# Side-chain edits at the interface of a nanobody and a DUF3783 protein

The starting design was a 122-residue nanobody (VHH) modelled against a DUF3783 domain-containing protein from Lactonifactor, of which the sequence shown may be a single domain.

Target: MNPGCTVLLYNITDPGRKQKIKFICVRLGAKIITVEPAEYLQPVGALAKIPGMEKGAEAYEGPGFSEEMMLLKGFTDGQLNDLLRAFRRERLDKVNLKAVLTDTNREWNSLELYEELKREHEKMSGDPGQA

Starting design: QVQLQESGGGLVQAGGSLRLSCAASGTIYFIDTMGWYRQAPGKERELVASITSDGSTNYADSVKGRFTISRDNAKNTVYLQMNSLKPEDTAVYYCAVEAFTVTRGIPYRRYWGQGTQVTVSS

Predicted complex (target, then binder):
């Protein structure tokens, strides 16, 4: 049984933008989970409802992060293409911090995921003319 | 690690043709968009053409009808056929790829090649 695809959304605060993103996800048949800062210490796989992964009781009380982030679970290549195409069709600004959930990162908490994506964004996004 | 290798640039007379190629290699999970940008001295980098994984294309108005973009998904390679070249097409042409790539996670990023010079003489 395919459990279906899931999108974890972080810090999508504009109501219009959030509604459009949710509409795209619903059209794709994806479950939507909004992650709140109190949950940032939990494994992202648990937040994504991977069977056998459980949330702990520890609440995060630190400053968190404000950047939008999106974690994609269980998307096929076709579904990834459809999601990205839908953003372009709707003229939505991209969510800069995006990742696919994997066996490697499902054990990370949201802070670890954020720092990895932020580091990759800063490290690998340079203008080739400035190489 | 993702690397983009451009080839096919050079010097050509006006009215001539060139074919650019760009092969993406490394630990790639899913390539969304491949394309070409160009930058002439003193000008901003501009999109020339792009092609999505499902084959949808987009062209700058200045190149429509003269340039054709295509991709070979099995080789992770994008091509730009440039016909009827004009001196104003002179620029450094950069391959660009938007993809999910495997590092410690699978982030979605845009990657750039080193660029290849195209010079069109009058």
């Amino acid at each position: 049984m395919n459990p279906g695809c899931t999108v974890l959304l972080y810090n999508i605060t504009d109501p219009g933008r959030k509604q459009k993103i949710k509409f795209i996800c619903v059209r794709l048949g994806a479950k939507i989970i909004t992650v709140e800062p109190a949950e940032y210490l939990q494994p992202v796989g648990a937040l994504a409802k991977i069977p056998g992964m459980e949330k702990g009781a520890e609440a995060y009380e630190g400053p968190g992060f404000s950047e939008e982030m999106m974690l994609l679970k269980g998307f096929t290549d076709g579904q990834l293409n459809d999601l990205l195409r839908a953003f372009r069709r709707e003229r939505l600004d991209k969510v800069n911090l995006k990742a696919v959930l994997t066996d490697t990162n499902r054990e990370w908490n949201s802070l670890e995921l954020y720092e990895e994506l932020k580091r990759e964004h800063e490290k690998m996004s340079g203008d080739p003319g400035q190489a | 690690q993702v690397q983009l290798q451009e080839s096919g640039g050079g010097l050509v007379q006006a009215g001539g043709s060139l074919r650019l190629s760009c092969a993406a290699s490394g630990t790639i999970y899913f390539i969304d968009t491949m394309g070409w940008y160009r930058q002439a001295p003193g000008k901003e980098r501009e999109l020339v053409a792009s092609i999505t994984s499902d084959g949808s294309t987009n062209y700058a108005d200045s190149v429509k009808g003269r340039f054709t973009i295509s991709r070979d998904n099995a080789k992770n390679t994008v091509y730009l056929q440039m016909n009827s070249l004009k001196p104003e097409d002179t620029a450094v042409y950069y391959c660009a790829v938007e993809a999910f790539t495997v590092t410690r996670g699978i982030p979605y990023r845009r990657y750039w090649g080193q660029g290849t010079q195209v010079t069109v003489s009058s």

Residues are numbered sequentially along each chain, not by an antibody scheme. The binder's CDR3 lay along a target strand, with Ile106 and Tyr108 forming backbone hydrogen bonds to target Val100 and Lys98, respectively. Binder Phe100 rested on a largely nonpolar patch made of target Leu72, Leu80, Lys98, Ala99 and Val100, while binder Pro107 and Arg109 met the helix carrying target Glu120. CDR1 and CDR2 covered another helix, where binder Asp32 and Asp54 formed salt bridges with target Arg88 and Arg85, respectively.

All structures and binding outcomes here are predictions, with no experimental measurements behind them. Each variant was made from, and compared with, the best design up to that point, called the incumbent.

## 1. R109L

R109L was computed to be favorable, and the variant became the incumbent. The arginine had lain against target Glu120 and Met124; leucine kept both contacts and added target His121. No salt bridge had been seen for the arginine, so this site probably rewards nonpolar packing more than positive charge.

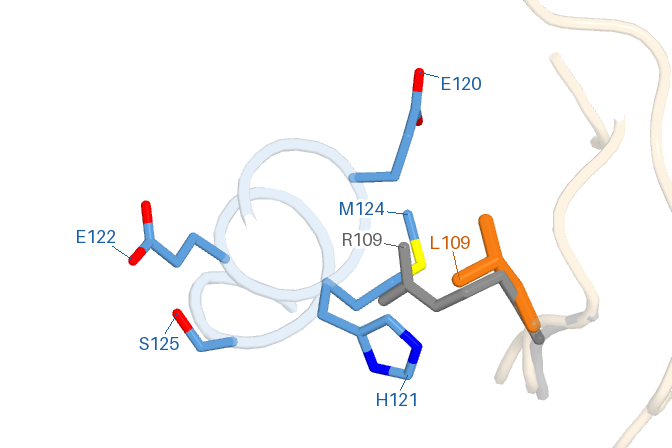
R109L is shown with the old side chain in gray, the new one in orange, and target residues including Glu120, His121 and Met124 in blue. Only one of the repeated predictions is pictured each time, with dashes for its possible hydrogen bonds; only those that persist from model to model count as bonds in the text.

## 2. F30L/Y108P

With F30L/Y108P, predicted binding was much weaker, and the pair was discarded. No reliable complex emerged. In the incumbent, Phe30 had covered target Asp77, Leu80 and Asn81, and Tyr108 had touched target Leu84 while pairing with the backbone of target Lys98. Proline lacks an amide hydrogen and could disrupt that pairing, although the smaller side chain at position 30 may also have mattered.

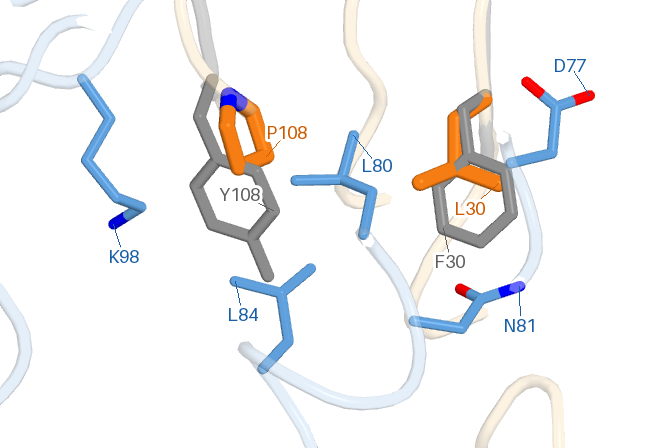
F30L/Y108P is shown with target Asp77, Leu80, Asn81, Leu84 and Lys98.

## 3. D54L/F100L

D54L/F100L was predicted to be very harmful and was not kept. The binder could not be placed with confidence. Leucine at position 54 cannot reproduce the aspartate's salt bridge to target Arg85 or its hydrogen bond to target Asn81, and at position 100 it offers less surface to the nonpolar patch than phenylalanine. Either loss could account for the result.

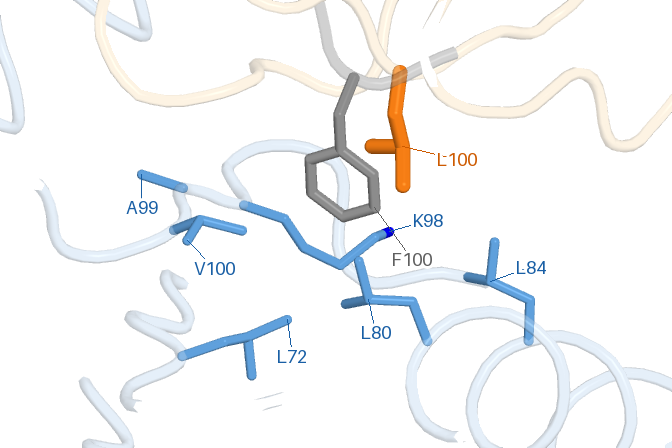
The F100L edit is shown among target Leu72, Leu80, Leu84, Lys98, Ala99 and Val100.

## 4. Y29L/F100W/L109R

The modelled interaction got much weaker with Y29L/F100W/L109R, leaving the incumbent in place. The variant had no dependable pose. Binder Tyr29 and Phe100 had both contacted target Val100, and the larger tryptophan may not have fitted the patch. L109R also undid the first gain, so the loss cannot be assigned to one edit.

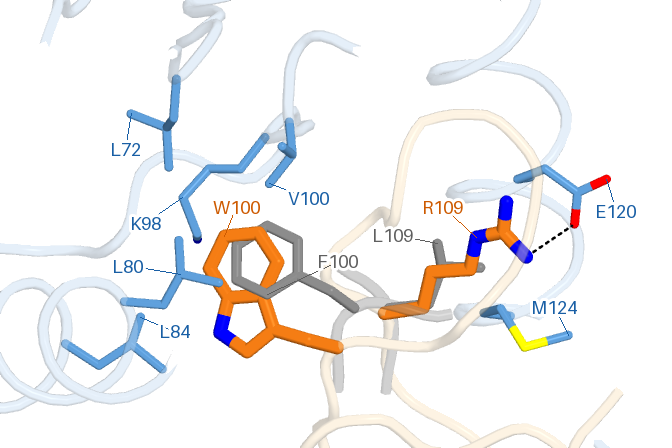
F100W and L109R appear with target residues including Leu80, Val100, Glu120 and Met124.

## 5. Y29L/T33I/P107F

Y29L/T33I/P107F was expected to enhance affinity, and all three edits were carried forward. Where Pro107 had reached only target Glu120, Phe107 contacted target Ala99, Leu113, Glu116, Leu117 and Glu120, spanning strand and helix. Leu29 gave up target Val100 and only grazed target Asp77 and Leu80, while position 33 stayed at the fringe of target Arg88.

Elsewhere, binder Phe30 and Phe100 lost some packing, and binder Arg110 came near the like charge of target Lys94. The new aromatic ring plausibly outweighed these costs, though this variant did not isolate it.

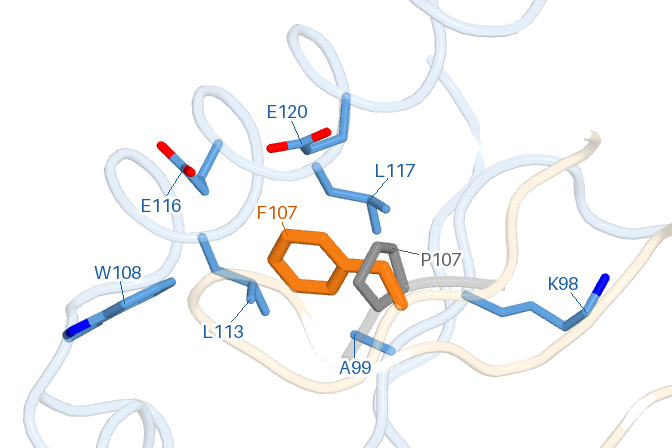
P107F is shown with target residues including Ala99, Leu113, Glu116, Leu117 and Glu120.

## 6. I33Y/I106W/Y108D

I33Y/I106W/Y108D was computed to be strongly unfavorable and was dropped. Its binding mode was too uncertain to interpret. Binder Ile106 and Tyr108 had supplied the backbone pairing, along with packing against target Val100, Thr102 and Leu84. A bulky indole and a short charged side chain may have unsettled that segment, but a contribution from I33Y cannot be excluded.

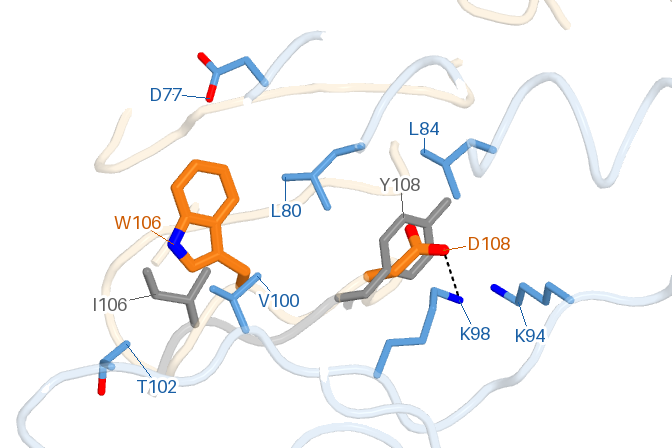
I106W and Y108D are shown with target residues including Leu84, Lys98, Val100 and Thr102.

## 7. F100Y

Predicted binding was weaker with F100Y, so phenylalanine stayed. Phe100 had contacted target Leu72, Leu80, Lys98 and Val100, whereas tyrosine met only target Leu84 in a shifted pose. CDR1 contacts rearranged, and binder Arg45 lost a salt bridge to target Asp127. The nonpolar patch probably had neither room nor a partner for the added hydroxyl.

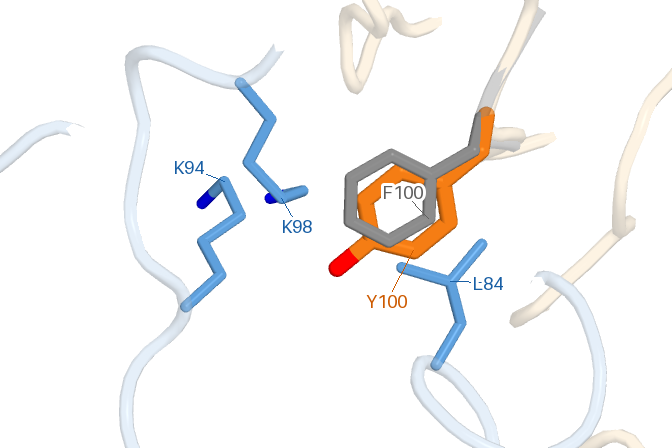
F100Y is shown with target Leu84, Lys94 and Lys98, with the old binder laid onto the new pose.

## 8. F30Y/Y108I

F30Y/Y108I was expected to reduce affinity greatly, and neither edit was retained. No trustworthy pose was found. Phe30 had touched target Asn81, and Tyr108 had contacted target Leu84 and Lys98. Isoleucine can still form backbone hydrogen bonds, which hints that the side chain of binder Tyr108 matters too, unless the new hydroxyl at position 30 was responsible.

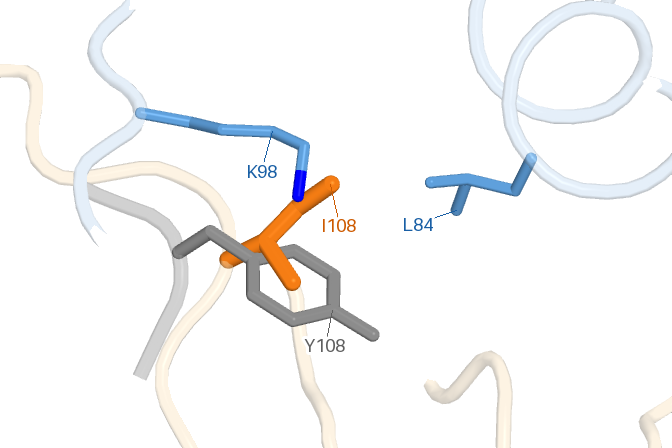
The Y108I edit appears beside target Leu84 and Lys98.

## 9. S53L/T103G

S53L/T103G was predicted to be helpful and gave the next incumbent. Ser53 had hydrogen-bonded to target Asn81, which leucine only brushed, and Gly103 lost the threonine's marginal contact with target Glu120. Binder Phe30 regained target Leu80, but the contacts at the edited positions do not explain the gain.

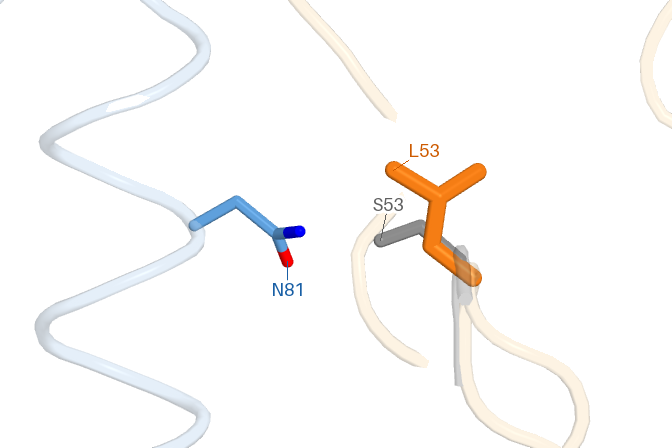
S53L is shown next to target Asn81.

## 10. D54E/R110K

With D54E/R110K the modelled interaction got stronger, and both edits were kept. Asp54 had formed a salt bridge with target Arg85 alone; the longer glutamate lay along that residue and bridged to target Arg88 as well. Lys110 lightly touched target Met124, without the arginine's close approach to target Lys94, and binder Leu53 settled against target Asn81. Added attraction and reduced repulsion may both have contributed.

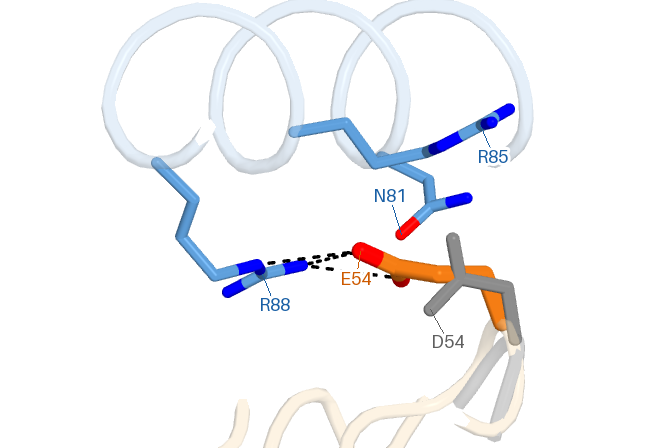
D54E is shown with target Asn81, Arg85 and Arg88.

## 11. R104W

R104W was computed to be unfavorable, and the incumbent stood. Both side chains lay against target Glu116, but only arginine formed a salt bridge with it. Tryptophan found no new partner in exchange, suggesting that charge is worth more than aromatic surface here.

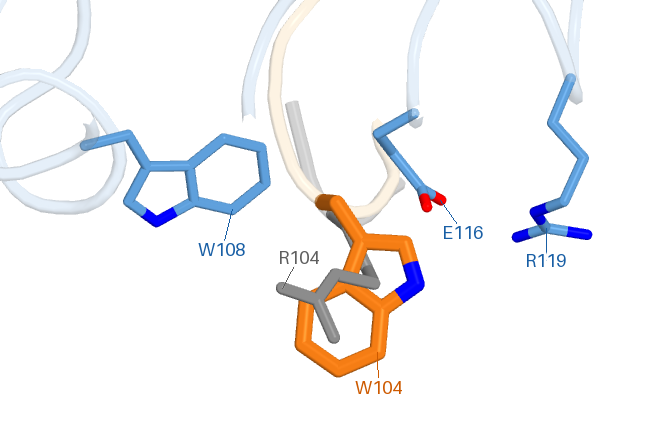
R104W appears with target Trp108, Glu116 and Arg119.

## 12. E98D

E98D was expected to reduce affinity and was set aside. Aspartate preserved the salt bridge to target Lys94, while binder Leu53 lost its packing against target Asn81. The shorter side chain may have needed a small adjustment of the binder to reach its partner, but the contacts give no firm explanation.

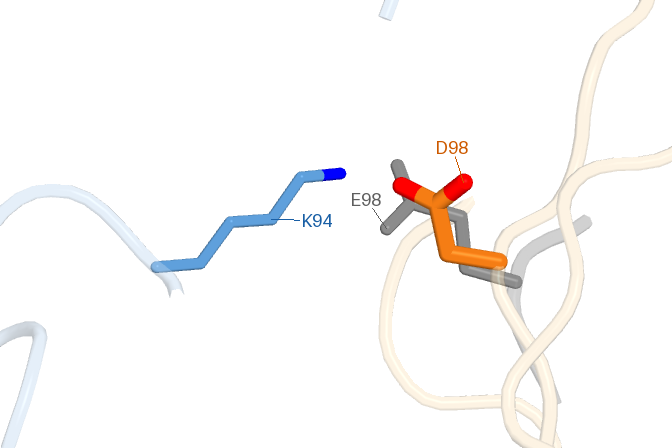
E98D is shown beside target Lys94.

## 13. D32W

For D32W, predicted binding was weaker, and aspartate was retained. Tryptophan spread over target Leu84, Arg85 and Arg88 but could not replace the salt bridge to the last of these. Binder Glu54 also lost its bridge to target Arg88, gaining a hydrogen bond to target Asn81 as binder Leu53 lost that contact. Broader packing apparently did not repay the lost charge pairing.

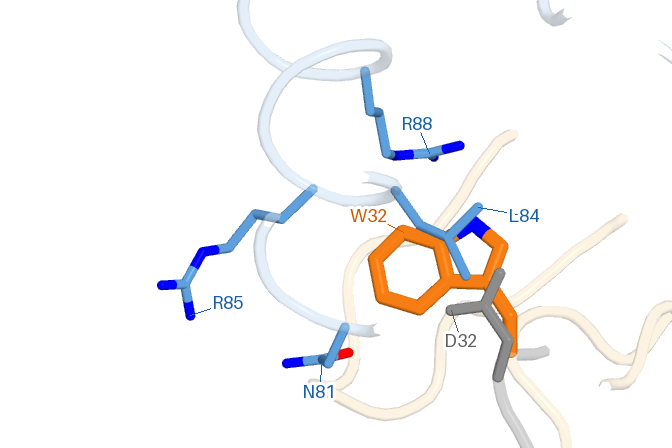
D32W is shown with target Asn81, Leu84, Arg85 and Arg88.

## 14. F107P

F107P was predicted to be very harmful and was not adopted. The phenyl ring had rested against target Ala99, Glu116, Leu117 and Glu120, whereas proline only skimmed target Lys98, Ala99 and Leu117. Binder Leu29 and Phe30 lost contacts too. This reversion isolated position 107 and supports the inference that P107F contributed to the gain in variant 5.

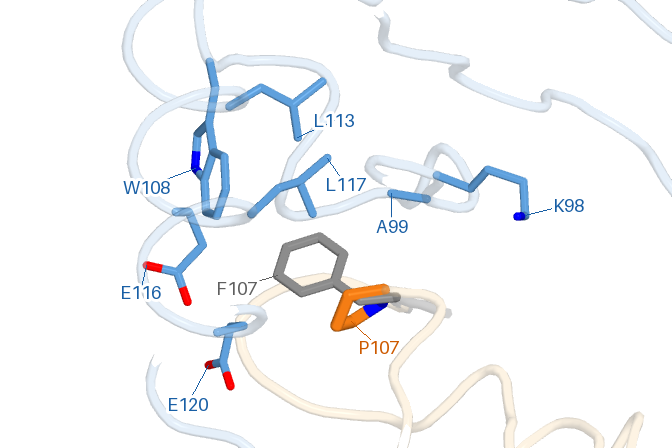
F107P is shown among target residues including Lys98, Ala99, Glu116, Leu117 and Glu120.

## 15. D32E

The modelled interaction got weaker with D32E, so the incumbent was unchanged. Glutamate kept both the contact with target Leu84 and the salt bridge to target Arg88, and the only loss was between binder Leu53 and target Asn81. The contacts leave the cause unclear, though this position may be spaced for the shorter acid.

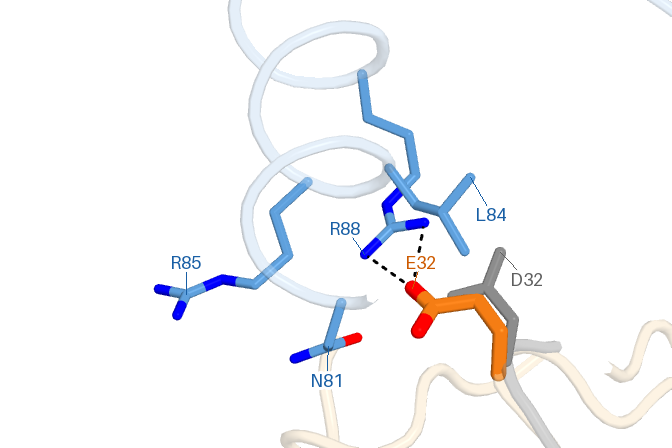
D32E appears with target Asn81, Leu84, Arg85 and Arg88.

## 16. F100M/R104S/Y108S

F100M/R104S/Y108S was computed to be highly unfavorable and was discarded. No well-defined complex was obtained. The edits removed the ring lying on target Leu80 and Val100, the charge paired with target Glu116, and the ring against target Leu84 and Lys98. Their separate costs could not be distinguished.

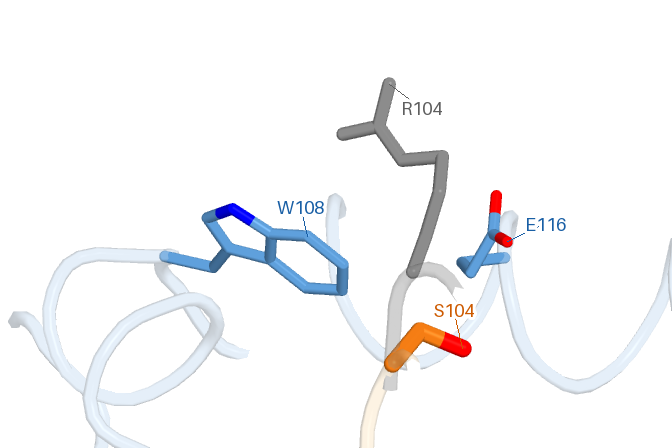
The R104S edit is shown with target Trp108 and Glu116.

## 17. F107Y

F107Y was expected to reduce affinity sharply, and phenylalanine remained. In an altered pose, tyrosine hydrogen-bonded to target Glu120 and lay against target His121 and Met124, away from target Ala99 and Leu117. Binder Phe30, Leu53 and Phe100 each lost a contact. As at position 100, the hydroxyl seems to have been poorly accommodated where the plain ring had fitted.

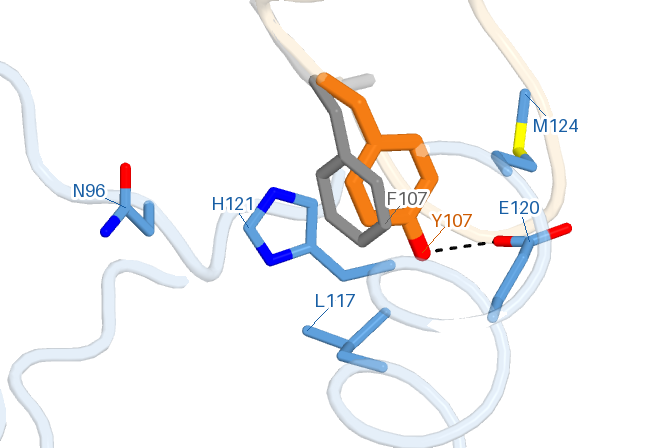
F107Y is shown with target Asn96, Leu117, Glu120, His121 and Met124, with the old binder laid onto the new pose.

## The final design

The best design was variant 10, which differed from the start by Y29L/T33I/S53L/D54E/T103G/P107F/R109L/R110K. Its predicted binding was much stronger than that of the starting design, and its interface was modelled with confidence.

Final design: QVQLQESGGGLVQAGGSLRLSCAASGTILFIDIMGWYRQAPGKERELVASITLEGSTNYADSVKGRFTISRDNAKNTVYLQMNSLKPEDTAVYYCAVEAFTVGRGIFYLKYWGQGTQVTVSS

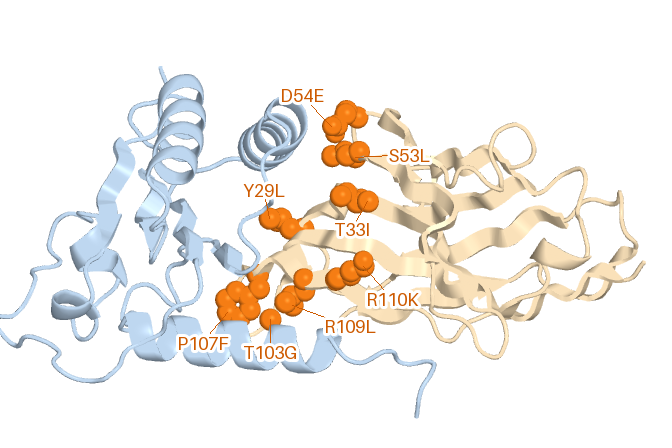
The whole final complex is shown with the target in pale blue, the binder in pale orange, and the side chains that differ from the start as orange spheres.

## What the target wants from a binder

The predictions favor a CDR3 that pairs with the target strand at Lys98 and Val100 through binder Ile106 and Tyr108, supported by phenylalanine at binder positions 100 and 107. Leucine suited binder position 109 better than arginine. Around this largely nonpolar core, they favor complementary charges: binder Asp32 and Glu54 facing target Arg88 and Arg85, binder Glu98 facing target Lys94, and binder Arg104 facing target Glu116. Length mattered as well, since exchanging one acid for the other at binder position 32 or 98 weakened predicted binding even though the salt bridge survived.

The predictions argue against tyrosine at binder positions 100 and 107, proline at 107, and trading the salt bridges at 32 or 104 for tryptophan's bulk. Every variant that replaced binder Phe30, Ile106 or Tyr108 was computed to be far worse, so these residues are best preserved, although none of them was edited alone.